Target, an archaeal TusA family sulfurtransferase: MVEVLDCKGMMCPMPIVQLAKKMRTMKVGDELELLSDDVGSREDVPSWCQRTGNQLVEAKESGGVFSYRIRKLK

Starting binder, a nanobody numbered sequentially along its chain: QVQLQESGGGLVQAGGSLRLSCAASGNLSNIFRMGWYRQAPGKERELVAGIHSNGNTFYADSVKGRFTISRDNAKNTVYLQMNSLKPEDTAVYYCAVIKFDEDDEDTFSTYWGQGTQVTVSS

A model of the two together, with the target as the first chain:
Amino acid sequence: MVEVLDCKGMMCPMPIVQLAKKMRTMKVGDELELLSDDVGSREDVPSWCQRTGNQLVEAKESGGVFSYRIRKLK
Amino acid sequence: QVQLQESGGGLVQAGGSLRLSCAASGNLSNIFRMGWYRQAPGKERELVAGIHSNGNTFYADSVKGRFTISRDNAKNTVYLQMNSLKPEDTAVYYCAVIKFDEDDEDTFSTYWGQGTQVTVSS
């Protein structure tokens, strides 16, 4: 089950804060989709995934909205 | 607690260059990234450039190819080299540090400098 975490309108680092909070409630193997319209997320999200050991499965960008699909590995 | 001291702003003609500096002091452990934001009159503050603790850099599309962020780890100082300046670059530029909380790595704190004015005349 993939939940959508809508962080549009949030300035960095707020999307990462919300991502971290949501990940604590998820099970290993679960995925979520993070939405952001902040350009800083383009590097913050991959960097967060690398630091925490979770997988950035897919990153997309359309119309000023960034979509990240992230799988919990730990 | 992190203290940030910006410098290097000023008045410059279009096409010119400026170099901003941001010296950081205080508790500098667990930094996620350092960077620059700017705020023009009547607009919201926007991210300009950042450098992550692993050395990766990023830029807003509006400044790519013109601005370069760099870091001097020995001085805990971040620089923003701004070339080919345009009137639309006129803003107050703020240095920012984002760090993880030492007690809870899921919590971030953002620290801001006081800002330095950059004015680009036509």

The target site comprised a loop (Met11, Cys12, Pro13) and helices bearing nonpolar residues (Ile16, Val17, Ala20, Trp48), charged ones (Lys21, Arg24, Glu43, Asp44, Arg51), and Gly40, Ser47 and Thr52. All structures and binding outcomes were computed, not measured. The starting nanobody, which had no reliably modelled position on the target, served as the first lead.

## Design 1

I98L, in CDR3, left predicted binding about the same. Leucine rearranged the branching of a nonpolar side chain, and neither version docked clearly enough for contacts to be assigned.

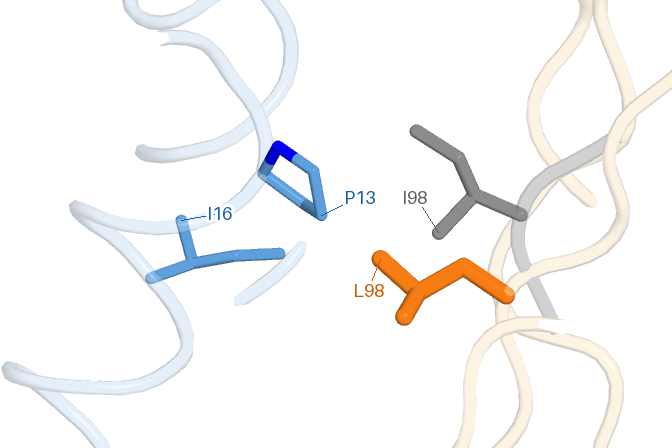
I98L beside target Pro13 and Ile16, with the old side chain gray, the new one orange and target residues blue. Each close-up shows one of several predicted models, with close polar atoms joined by dashes; the description keeps to bonds found in a majority of the models.

## Design 2

With I98K and F108Y, both in CDR3, predicted binding was weaker. The replacements added a charge and a hydroxyl to nonpolar positions, but the docking stayed too uncertain to explain the loss.

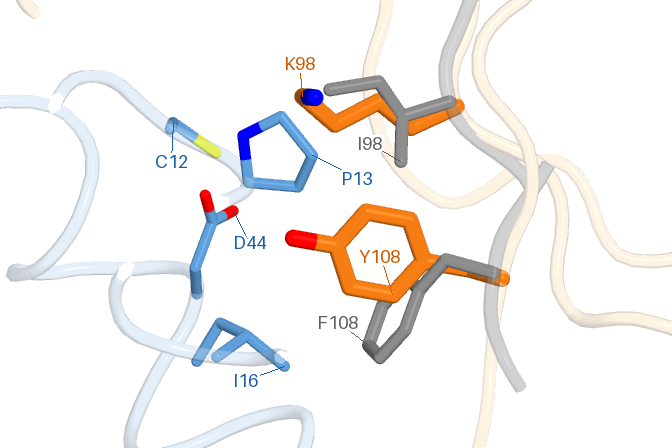
F108Y and I98K near target Cys12, Pro13, Ile16 and Asp44, with the old binder overlaid on the new pose.

## Design 3

T110S made no real difference to predicted binding. Removing a methyl group from this CDR3 residue left the nanobody's placement unresolved.

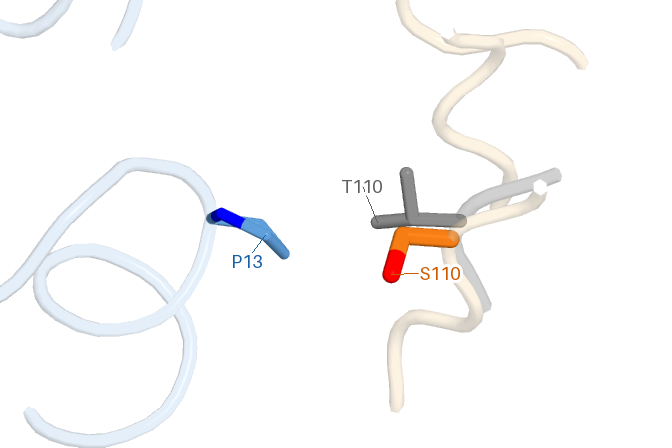
T110S near target Pro13.

## Design 4

F32Y in CDR1 and F58W in CDR2 together weakened predicted binding. Both aromatic side chains became larger and able to donate a hydrogen bond, but no dependable contacts emerged.

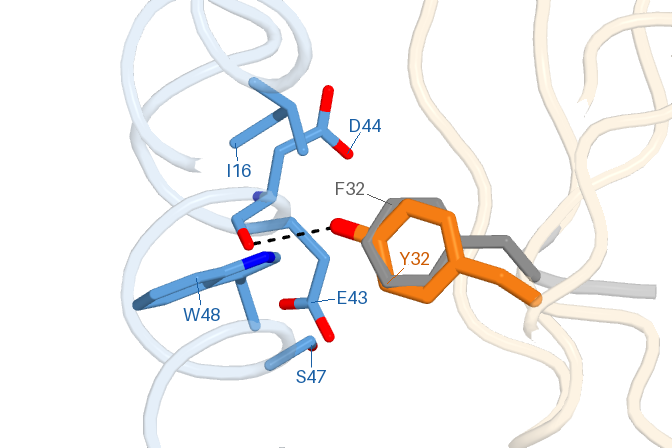
F32Y among target Ile16, Asp44, Ser47 and Trp48.

## Design 5

Predicted binding was weaker with R33G in CDR1 plus F100Y and D104Y in CDR3. These removed charged side chains and added phenol groups. Without a trustworthy complex, the cause remained unclear.

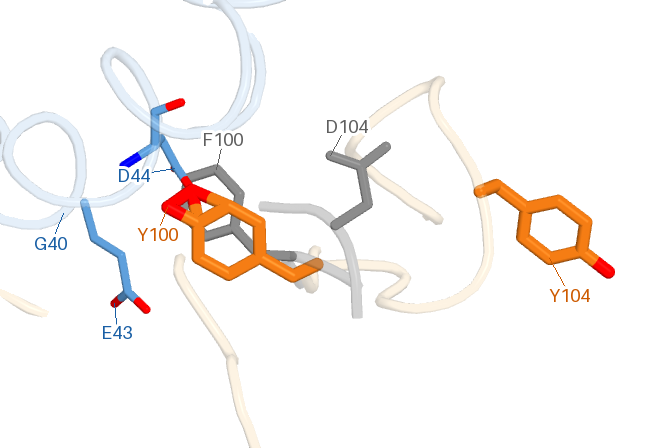
F100Y and D104Y near target Gly40, Glu43 and Asp44, with the old binder overlaid on the new pose.

## Design 6

F32Y, paired this time with T57D in CDR2, gave weaker predicted binding, again with uncertain docking. Binder Tyr32 had now appeared in two weaker designs, though never alone.

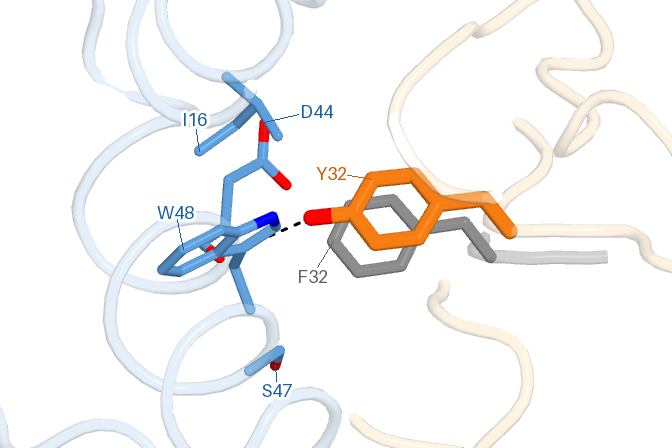
F32Y near target Ile16, Asp44, Ser47 and Trp48.

## Design 7

D106G, T107E and F108L, adjacent in CDR3, made predicted binding much stronger. A well-defined complex appeared. The backbone of binder Gly106 hydrogen-bonded to target Trp48, Glu107 lay against target Arg24 and formed a salt bridge with it, and Leu108 packed against target Ile16.

Glycine may have let the backbone approach closely, while glutamate supplied a complementary charge and leucine a compact nonpolar surface. Their separate contributions were unknown, and all three were carried forward as the current lead.

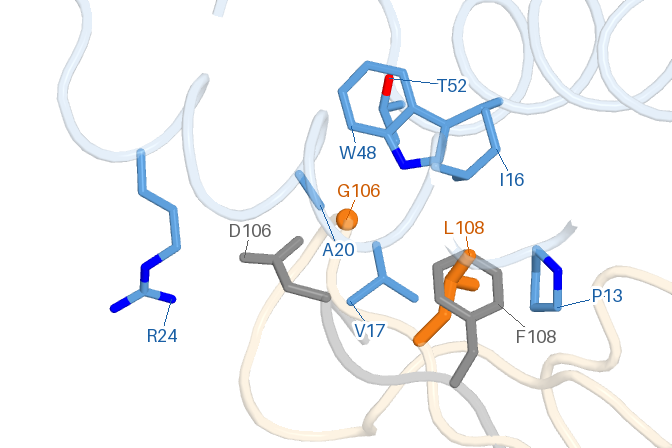
F108L and D106G beside target Ile16, Ala20, Arg24 and Trp48.

## Design 8

S53Q in CDR2, combined with L108Y, left predicted binding far weaker. Binder Ser53 had hydrogen-bonded to target Arg51, whereas the longer glutamine found no stable partner. Tyr108 kept target Ile16, reached Val17 and made its own hydrogen bond to Arg51.

Elsewhere, binder Ile31 lost its backbone bond to Arg51, Phe100 left target Trp48, and binder Lys64 came close to the like-charged target Arg42. The bulkier pair seemed to have shifted the interface.

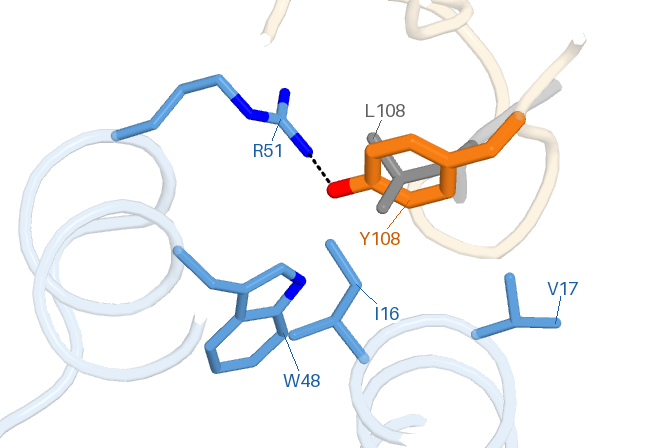
L108Y among target Ile16, Val17, Trp48 and Arg51.

## Design 9

Predicted binding became much weaker with F32T and E107D. Binder Phe32 had rested against target Asp44, Ser47 and Trp48, but threonine only grazed Ser47. Asp107 retained the salt bridge to target Arg24 without glutamate's packing. Losing the broad aromatic surface was the likelier cause, although the replacements were not separated.

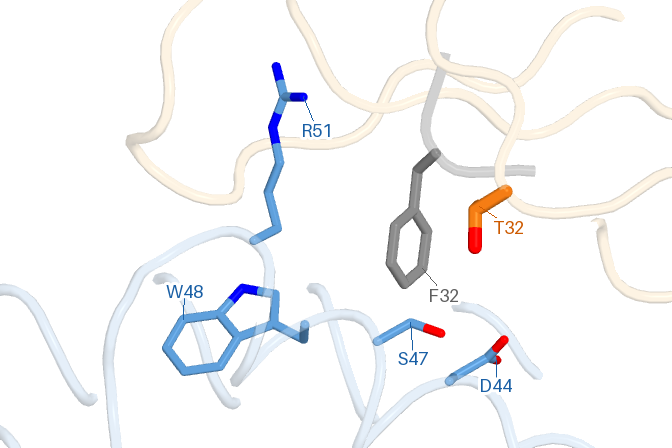
F32T facing target Asp44, Ser47, Trp48 and Arg51.

## Design 10

F58Y with L108M left predicted binding essentially level with the current lead. Binder Tyr58 added target Val39 to phenylalanine's contacts with Gly40 and Glu43. Flexible Met108 reached target Ala20 and Trp48 as well as Ile16. Some CDR1 and CDR2 packing against target Glu43 and Asp44 disappeared, possibly offsetting the gains. Neither replacement was kept.

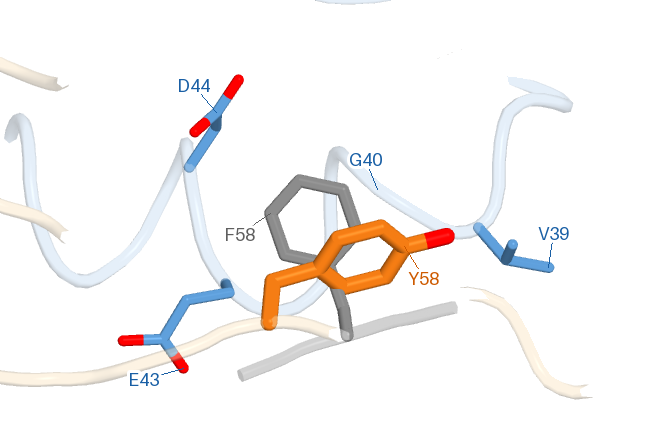
F58Y beside target Val39, Gly40, Glu43 and Asp44.

## Design 11

N30D in CDR1 and H52F in CDR2 yielded stronger predicted binding. Binder residue 30 only brushed target Arg51 before and after, though aspartate's charge might suit that neighbor. Phe52 kept histidine's packing against target Glu43 and Ser47 but gave up the contact and hydrogen bond with Asp44.

Binder Phe32 gained target Ile16, and framework Tyr37 and Arg45 reached target Cys12 and Met11, respectively. This wider footprint may have outweighed the lost hydrogen bonding. The pair entered the current lead.

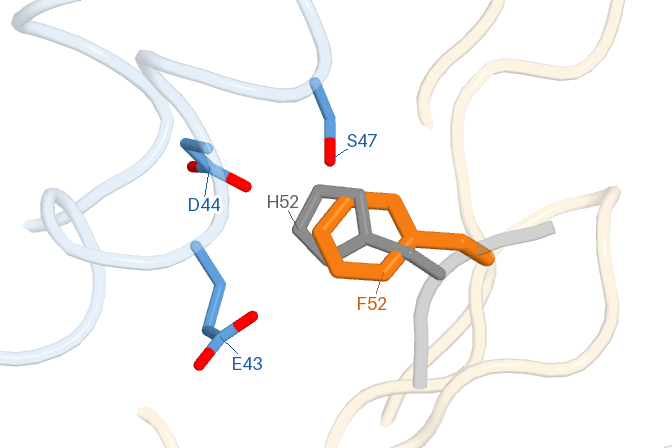
H52F against target Glu43, Asp44 and Ser47.

## Design 12

G106H and L108F together made predicted binding far weaker. Binder His106 touched target Ala20 but lacked glycine's backbone bond to Trp48. Phe108 spread from target Ile16 onto Val17, Ala20 and Trp48, while binder Ser53 lost its bond to target Arg51. The added bulk may have kept the nanobody from seating properly.

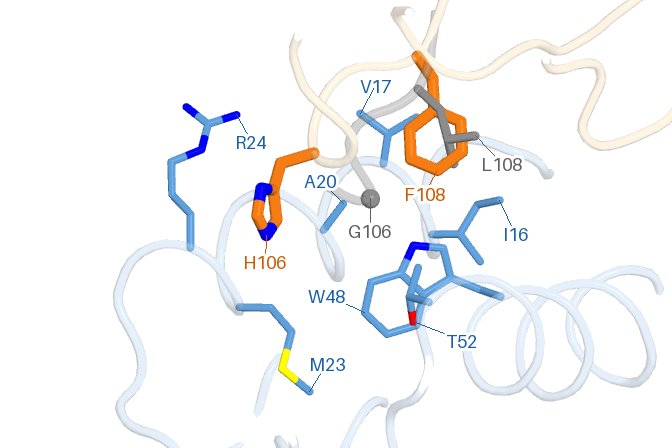
L108F and G106H near target Ile16, Val17, Ala20 and Trp48.

## Design 13

The reversion F52H, together with E107D, barely changed predicted binding. Binder His52 recovered its hydrogen bond to target Asp44, while the contacts gained in design 11 vanished. Asp107 kept the salt bridge to target Arg24 but stopped packing against it and Ala20.

Either acid thus seemed workable at 107, pointing further toward F32T as the problem in design 9. The result also cautioned against crediting Phe52 alone for design 11. The current lead stood.

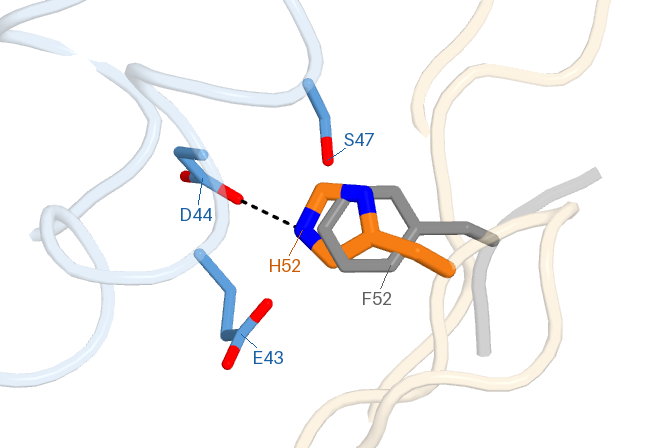
F52H beside target Glu43, Asp44 and Ser47.

## Design 14

I31P, F58V and E105D, one in each CDR, weakened predicted binding. Binder Ile31 had made a backbone hydrogen bond to target Arg51, which proline only skimmed. Val58 still packed against target Glu43, and Asp105 lost glutamate's marginal contact with target Arg24. Proline's rigid ring may have disturbed the CDR1 backbone, but its effect was not isolated.

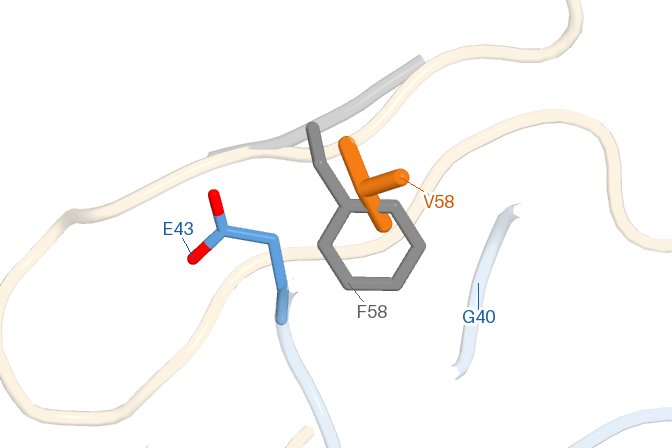
F58V near target Gly40 and Glu43.

## Design 15

L108F alone was enough to make predicted binding much weaker. The ring again extended beyond leucine's contact with target Ile16 to Val17, Ala20 and Trp48. However, the hydrogen bonds from binder Gly106 to target Trp48 and from binder Ser53 to target Arg51 were lost, as was packing between binder Tyr37 and target Cys12.

A rigid ring here apparently made local contacts at the expense of the surrounding fit. That reading agreed with designs 8 and 12, and with the tolerance of pliable methionine in design 10.

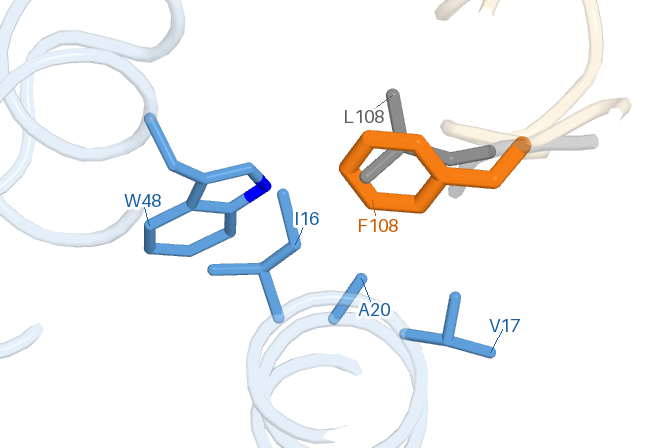
L108F against target Ile16, Val17, Ala20 and Trp48.

## Design 16

With T110V, predicted binding was stronger. Binder Thr110 had scarcely reached target Pro13, whereas valine packed against it, and binder Phe32 gained contact with target Arg51. Valine has threonine's shape with a methyl in place of the hydroxyl, which probably suited the nonpolar proline ring. This became the current lead.

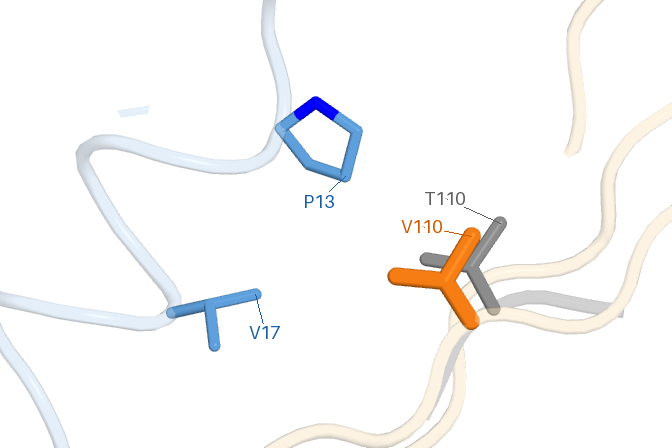
T110V near target Pro13 and Val17.

## Design 17

R33K resulted in weaker predicted binding. Lysine preserved the salt bridge to target Asp44, but binder Phe32, Val110 and Trp112 lost their packing against target Arg51, Pro13 and Met11, respectively. Binder Phe58 gained target Val39 and Gly40. Arginine's longer reach and flat charged group may have held the nanobody at a better angle.

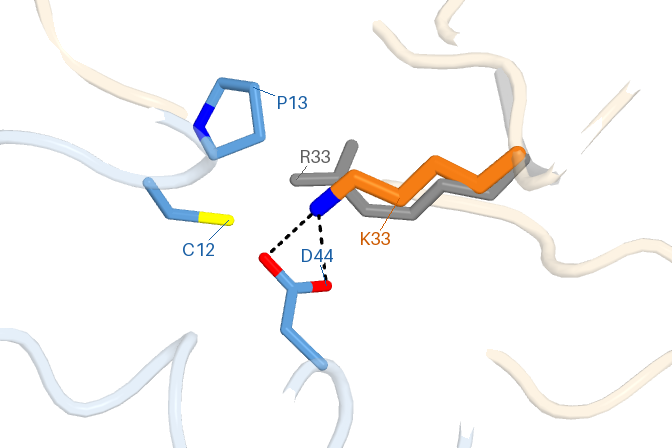
R33K with target Cys12, Pro13 and Asp44.

## The best design and what the target favored

Design 16 was the best overall, carrying N30D, H52F, D106G, T107E, F108L and T110V. Its interface was confidently modelled, and predicted binding was far stronger than at the start.

Final sequence: QVQLQESGGGLVQAGGSLRLSCAASGNLSDIFRMGWYRQAPGKERELVAGIFSNGNTFYADSVKGRFTISRDNAKNTVYLQMNSLKPEDTAVYYCAVIKFDEDDEGELSVYWGQGTQVTVSS

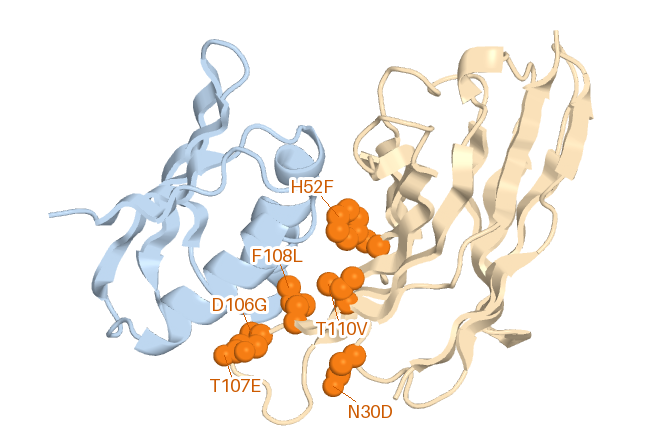
The final complex, with the target pale blue, the binder pale orange and side chains changed from the start as orange spheres.

The predictions favored a CDR3 with glycine at 106 for a backbone bond to target Trp48, an acid at 107 for target Arg24, and leucine or methionine at 108 against target Ile16. The target's Met11–Pro13 loop suited nonpolar packing, supplied by binder Ile98 and Val110 and by framework Tyr37, Arg45 and Trp112.

Along the helix from target Glu43 to Thr52, the models favored binder Phe32 as a broad packing surface and Arg33 opposite Asp44. Target Arg51 was held by the binder's Ile31 backbone, Ser53 hydroxyl and Phe100 ring. Binder positions 52 and 58 appeared more permissive.

The clearest things to avoid were an aromatic ring at 108 and lysine at 33. A small side chain at 32, proline at 31, and larger residues at 53 or 106 were also suspect, though tested only in combination. Extra contacts at one position did not strengthen predicted binding when the surrounding hydrogen bonds and packing gave way.